Nanobody substitutions at the surface of a marsupial galectin

The starting design is a nanobody that has no reliably predicted way of sitting on its target, a galectin from Diprotodontia. Every structure and every verdict on binding here comes from computation, and none from experiment.

Target sequence: MNQEVHLEGLSLQPGARIKVKGFIQAAAKLFRINLGKDEQNIGLHFNPRFNYIGDHNVIVCNSRKGDRWGAEQRETNFPFEDMRTVEVNFIFEGKQFRVKLPNGHEFTFPNRLEMEEINFLSVYGDFYVRRVDFE

Starting nanobody: EVQLVESGGGLVQPGRSLTLSCAASGFSVRWYDNGWYRQAPGKQRELVAAIKSVNTYYADSVKGRFTISRDNAKNSIYLQMNSLRPEDTALYYCAAITQDPYRDRTYWGQGTQVTVSS

Predicted complex (target, then binder):
Amino acid sequence: MNQEVHLEGLSLQPGARIKVKGFIQAAAKLFRINLGKDEQNIGLHFNPRFNYIGDHNVIVCNSRKGDRWGAEQRETNFPFEDMRTVEVNFIFEGKQFRVKLPNGHEFTFPNRLEMEEINFLSVYGDFYVRRVDFE
Amino acid sequence: EVQLVESGGGLVQPGRSLTLSCAASGFSVRWYDNGWYRQAPGKQRELVAAIKSVNTYYADSVKGRFTISRDNAKNSIYLQMNSLRPEDTALYYCAAITQDPYRDRTYWGQGTQVTVSS
């Protein structure tokens, strides 16, 4: 069905830069990039939605602790199209995450879980990962 | 173990109102995006209304006439349908869509028939 990438055992400190490069599949509905402590504790859930229950071309970001989602943060600057290779850049700044979109637009998302490091990265959805870089 | 059960459908005359209810068990509706879909004979299922954590959505054909709501204490989702028209005739389905970080899982009810005719 959809490609999944799952990286554990990371120890990314504040200041870390994470680049995720991949191909957005034809007729994409959504994809998700998660940065967290583990599968149940996600500091940043980055979820571009092309077409999802009345959401059209919106990026939805959230946090998750156990089985509970936090409040959504919605970004309407949506530079994604299907059948394109893109790169999304994340900077873990300690108190927040910084997201750099392919078109140069940036936004931040608070570190609600107060994570001291990022231990886990996953990618799910209509997105074929070509490379993940850590700096 | 997860179950959605719709009720409130029936035969009504044009211009009348109906309230559809969807009782959920096995999960809490507060943690899901919820929607009402409908499917008329020979047509694809279409989203009619949705209630998400901070937003609602309505299809253009029902704006101003239909209202979706969620009652977390009763673990239920509702669709208030006013000023019903013959073209609203369809099998109406309640859906709950999990925001699992690794997959989208949709639970469907069995559907409740709404028929609007003279």

Each trial is made from, and compared with, the baseline, meaning the best design so far. Galectin residues are marked "target"; all others belong to the nanobody, whose binding loops are CDR1, CDR2 and CDR3.

Problem: What does Tyr102Ser in CDR3 do?

Solution: It is computed to be unfavorable. An aromatic ring gives way to a small hydroxyl side chain, but neither design is placed reliably enough for contacts to explain the result.

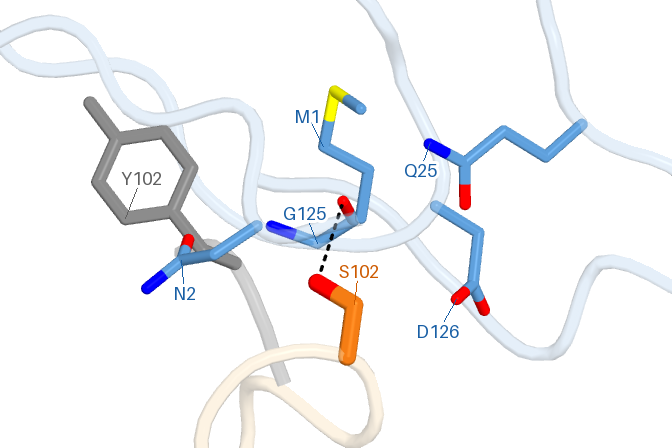
Tyr102Ser, with the old binder laid onto the new pose, shows the old side chain in gray, the new in orange, and target residues including Gln25 and Asp126 in blue. In every panel, a dashed line is a polar contact in that particular model; some don't hold up in repeat predictions, and the text doesn't count them.

Problem: How does Ser53Asp in CDR2 fare?

Solution: It is computed to be strongly favorable and becomes the baseline. The nanobody now has a defined pose, with Asp53 resting against target Glu72 and hydrogen-bonding to its backbone. That bond may anchor the loop well enough to outweigh the repulsion between the two acids.

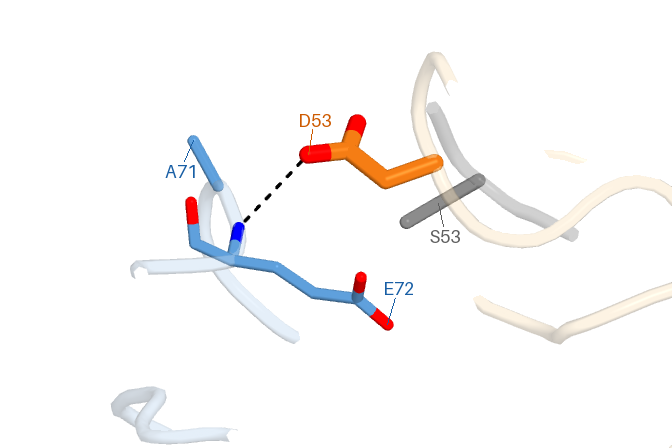
Ser53Asp beside target Ala71 and Glu72.

Problem: What follows from Asp53Leu/Ile97Phe, in CDR2 and CDR3?

Solution: The pair is computed to be strongly unfavorable, and the pose becomes uncertain. A leucine side chain cannot hydrogen-bond to target Glu72, and phenylalanine may crowd target Ile53, which Ile97 touches. Either could be responsible.

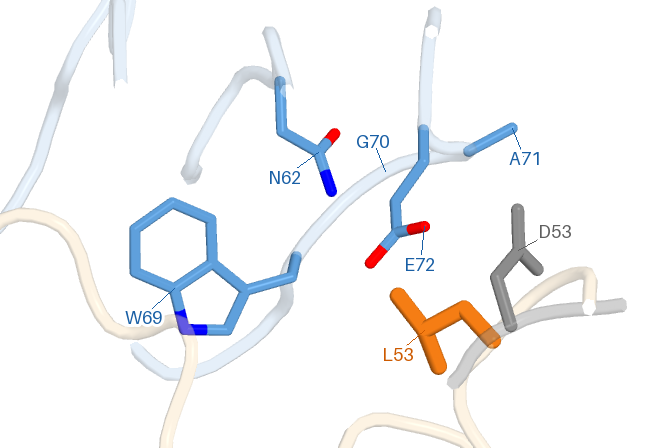
Asp53Leu, laid onto the earlier pose, near target Trp69 and Glu72.

Problem: What is the effect of Asp104Tyr in CDR3?

Solution: The computed effect is strongly unfavorable. Asp104 forms a salt bridge with target Arg64, which neutral tyrosine cannot do, and this may be why no dependable pose remains.

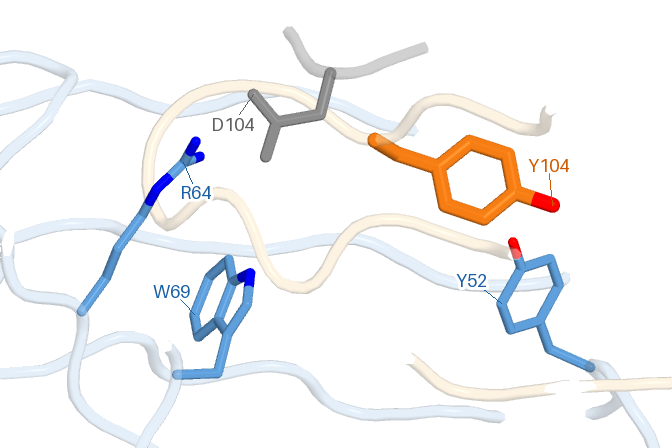
Asp104Tyr, laid onto the earlier pose, near target Tyr52, Arg64 and Trp69.

Problem: How does Asn55Leu in CDR2 compare?

Solution: It is computed to be strongly unfavorable. The polar amide and the similarly sized hydrophobic leucine both lie against target Arg74, so the contacts leave the drop unexplained.

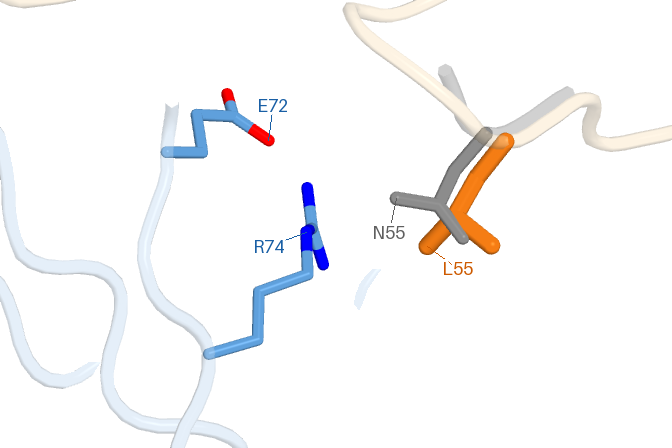
Asn55Leu beside target Glu72 and Arg74.

Problem: What happens with Tyr57Lys/Tyr102Arg, in CDR2 and CDR3?

Solution: Together they are computed to be strongly unfavorable, leaving no clear pose. In the baseline, Tyr57 covers target Gly54, while Tyr102 hydrogen-bonds to the backbone of target Leu30 and touches target Leu30, Arg32, Tyr124 and Gly125. Flexible positive side chains probably replace one or both rings poorly.

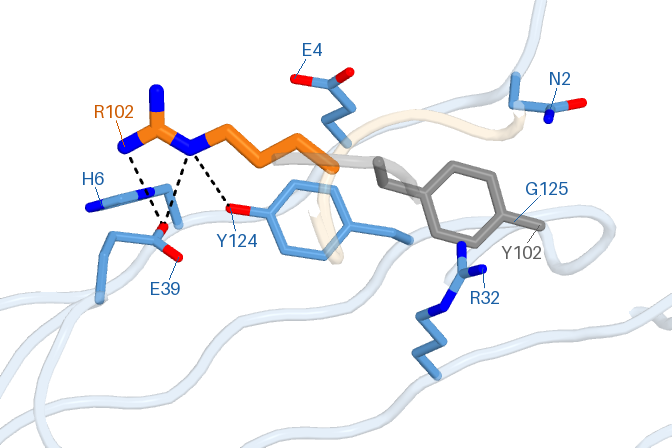
Tyr102Arg near target Arg32, Glu39 and Tyr124.

Problem: What does Lys52Asn do in CDR2?

Solution: This substitution is computed to be strongly unfavorable, and the placement becomes unreliable. Lys52, despite the nearby positive charge of target Arg74, forms a salt bridge with target Asp55 and a hydrogen bond to the backbone of target Ile53. Asparagine lacks the charge, and probably the reach, to do both.

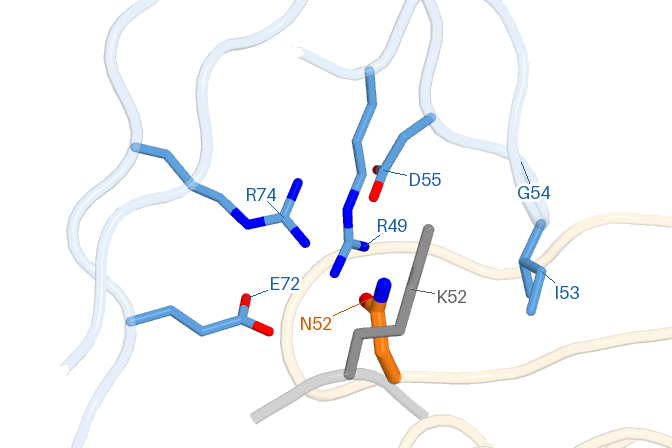
Lys52Asn near target Ile53, Asp55 and Arg74.

Problem: How does Trp31Asp/Ile97Trp, in CDR1 and CDR3, fare?

Solution: The combination is computed to be strongly unfavorable, with no settled pose. It removes the ring lying against target Arg68 and adds bulk where Ile97 meets target Ile53. Lost packing, crowding or both may be the cause.

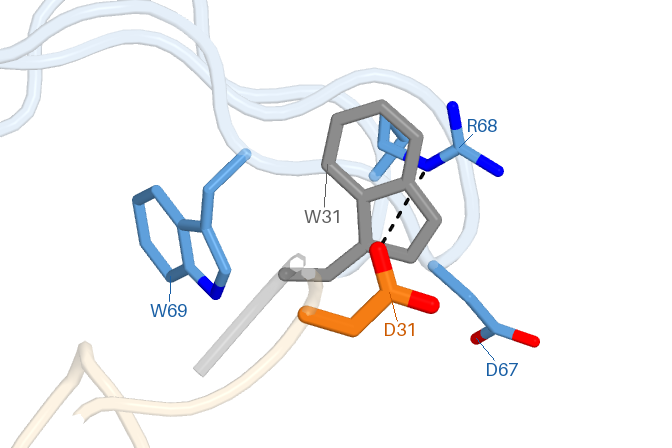
Trp31Asp beside target Asp67, Arg68 and Trp69.

Problem: What comes of Tyr102Glu?

Solution: It is computed to be unfavorable, and the pose shifts. Glu102 hydrogen-bonds to target His6 and still touches target Tyr124, but loses tyrosine's bond to target Leu30 and sits near target Glu39, which may repel it. Asp104 gains a salt bridge with target Arg32 as Asp100 loses one.

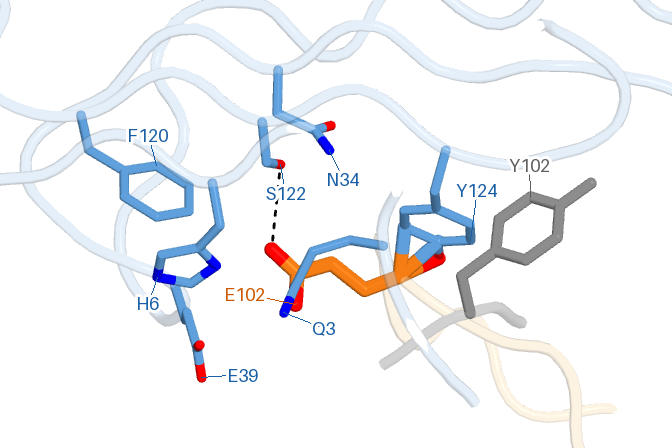
Tyr102Glu near target His6, Glu39 and Tyr124.

Problem: What is the effect of Asn55Tyr/Tyr102Asn?

Solution: The pair is computed to be favorable, and both substitutions join the baseline. Tyr55 keeps the contact with target Arg74 and extends to target Glu72, whereas Asn102 touches only target Tyr124. Asp33 gains a hydrogen bond to target Tyr52, while Gln99 loses its bonds to target His45 and Asn62. Broader packing by the ring at 55 may help, but neither substitution is tested alone.

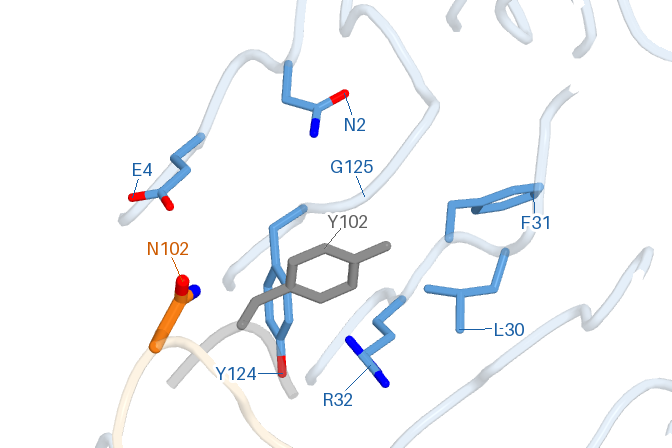
Tyr102Asn near target Leu30, Arg32 and Tyr124.

Problem: How does Lys52Tyr/Asp53Lys in CDR2 compare?

Solution: It is computed to be strongly unfavorable, and no reliable pose emerges. Tyrosine cannot keep the salt bridge with target Asp55. Lysine at 53 might seem to suit target Glu72, but aspartate's bond is to the backbone, and an opposite charge need not replace it.

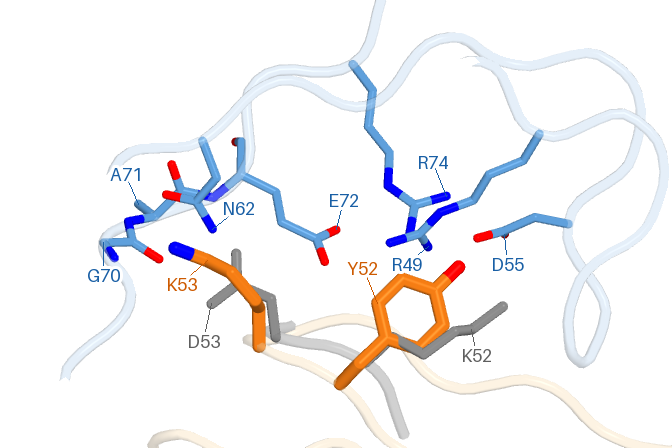
Lys52Tyr/Asp53Lys, laid onto the earlier pose, near target Asp55, Glu72 and Arg74.

Problem: What does Thr98Ile in CDR3 do?

Solution: The computed result is unfavorable. Thr98 only grazes target Arg32 and Tyr52, and isoleucine finds no lasting contact. The cost may be indirect, since neighboring Gln99 and Asp100 lose hydrogen bonds to target Arg32 and Tyr124, respectively, although other contacts form.

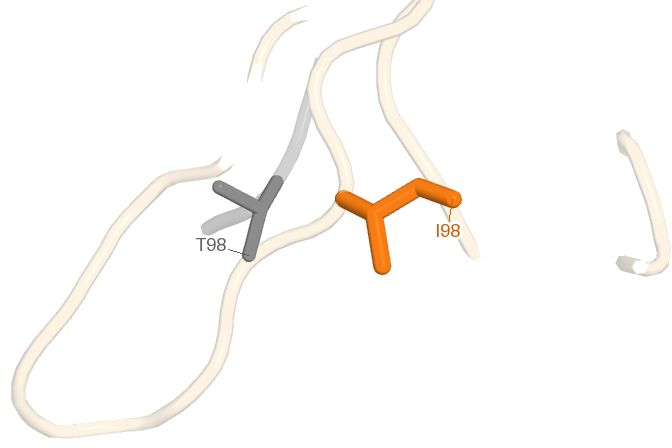
Thr98Ile, with no target residue close enough to be drawn.

Problem: What follows from Trp31Phe/Asn102Ile?

Solution: These are computed to be strongly unfavorable together. The smaller ring at 31 keeps target Arg68 and Trp69 but loses target Asp67, while hydrophobic Ile102 meets charged target Glu39 as well as target Tyr124. CDR3 contacts also rearrange, so no single cause stands out.

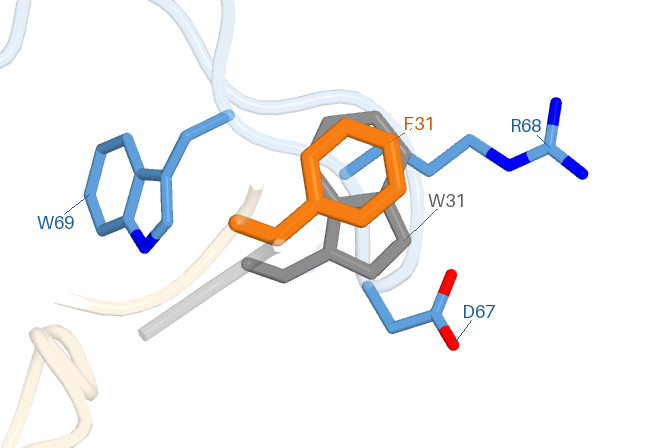
Trp31Phe beside target Asp67, Arg68 and Trp69.

Problem: How does Asn102Gln, which adds one methylene, fare?

Solution: It is computed to be unfavorable. Both amides touch target Tyr124, but Gln99 loses its backbone hydrogen bond to target Arg32, and Asp100 its salt bridge with target Arg64. The extra length may displace the loop.

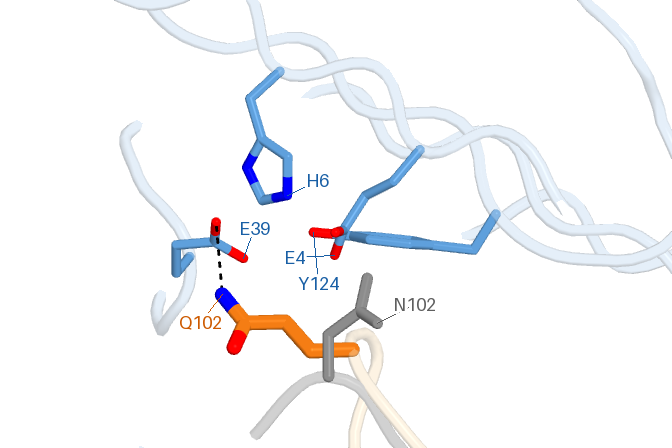
Asn102Gln near target Glu4, His6, Glu39 and Tyr124.

Problem: What happens with Gln99Val in CDR3?

Solution: Valine is computed to be unfavorable here. It keeps the contact with target Trp69, and the backbone hydrogen bond to target Arg32 passes from position 99 to Asp100, which loses its bonds to target Arg64 and Tyr124. The branched side chain may reshape the loop.

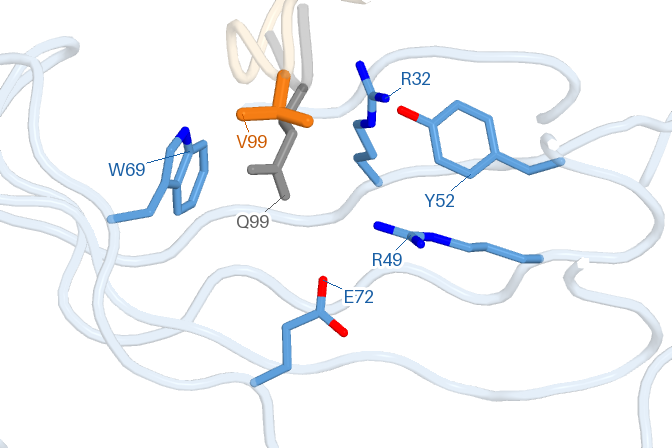
Gln99Val near target Arg32, Tyr52 and Trp69.

Problem: What does Trp31Asp do on its own?

Solution: It is computed to be unfavorable. Aspartate gains a salt bridge with target Arg68 but gives up tryptophan's packing across target Asp67, Arg68 and Trp69. Broad coverage of this loop appears to be worth more than a charge pair.

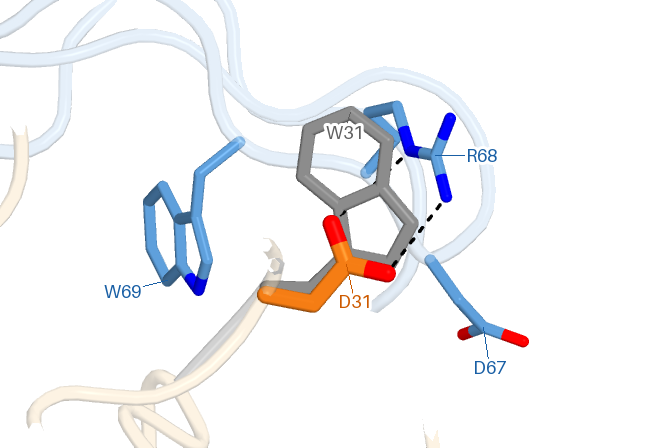
Trp31Asp near target Asp67, Arg68 and Trp69.

Problem: What is the effect of Asp100Leu in CDR3?

Solution: It is computed to be favorable and enters the baseline. Aspartate's salt bridge with target Arg64 and hydrogen bond to target Tyr124 disappear, and Leu100 bonds through its backbone to target Arg32. Thr98 gains a hydrogen bond to target Trp69, and Gln99 trades its backbone bond to target Arg32 for a side-chain one. The benefit may therefore come from the loop resettling.

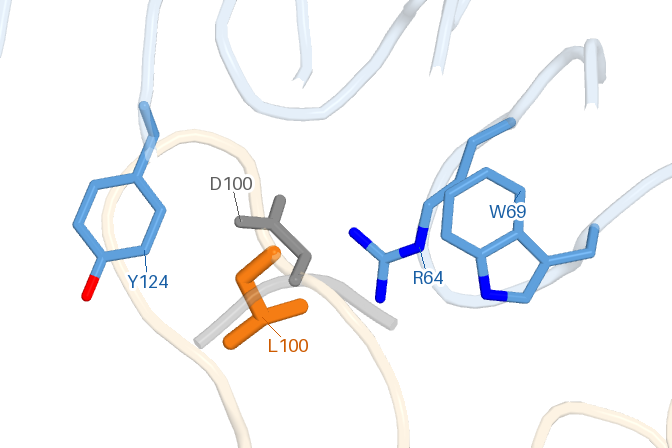
Asp100Leu near target Arg64, Trp69 and Tyr124.

Problem: How does Asn102Trp compare?

Solution: Tryptophan is computed to be unfavorable. Asn102 by now only brushes target Glu4, His6, Glu39 and Tyr124, whereas Trp102 lies against target Glu39 and hydrogen-bonds to it. However, Trp31 loses contact with target Asp67, and Gln99 with target His45, suggesting that the bulk disturbs the fit elsewhere.

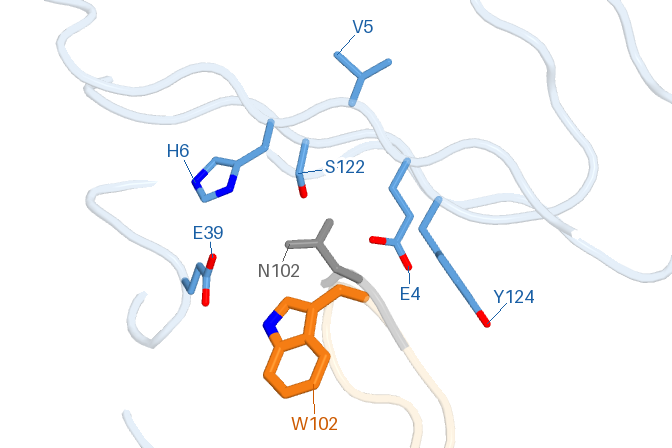
Asn102Trp near target His6, Glu39 and Tyr124.

The best design overall carries Ser53Asp/Asn55Tyr/Asp100Leu/Tyr102Asn. It is computed to be far more favorable than the start, and its interface is predicted with confidence.

Its sequence: EVQLVESGGGLVQPGRSLTLSCAASGFSVRWYDNGWYRQAPGKQRELVAAIKDVYTYYADSVKGRFTISRDNAKNSIYLQMNSLRPEDTALYYCAAITQLPNRDRTYWGQGTQVTVSS

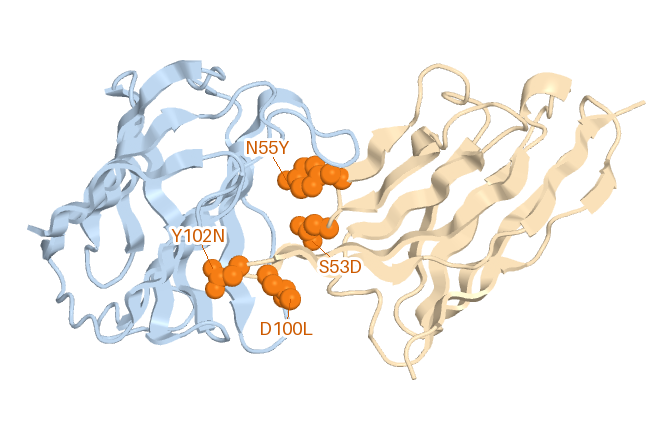
The whole final complex, with the target pale blue, the nanobody pale orange, and side chains that differ from the start as orange spheres.

Against this galectin, the predictions favor a polar anchor in CDR2: a long positive side chain at 52 for target Asp55, and aspartate at 53 for the backbone of target Glu72. They also favor tryptophan at 31, spread over target Asp67 to Trp69. Tyrosines at 55 and 57 and isoleucine at 97 supply further packing, though their support comes only from paired substitutions.

In CDR3, the predictions favor polar Thr98 and Gln99, which hydrogen-bond to target Trp69 and to target Arg32 and Asn47, respectively, along with leucine over aspartate at 100 and an acid at 104 to pair with a target arginine. Position 102 makes little contact in the best design, and asparagine is preferred there to the larger glutamine or tryptophan. The predictions argue against removing the charges at 52, 53 or 104, placing leucine at 55, or trading broad packing for an isolated salt bridge.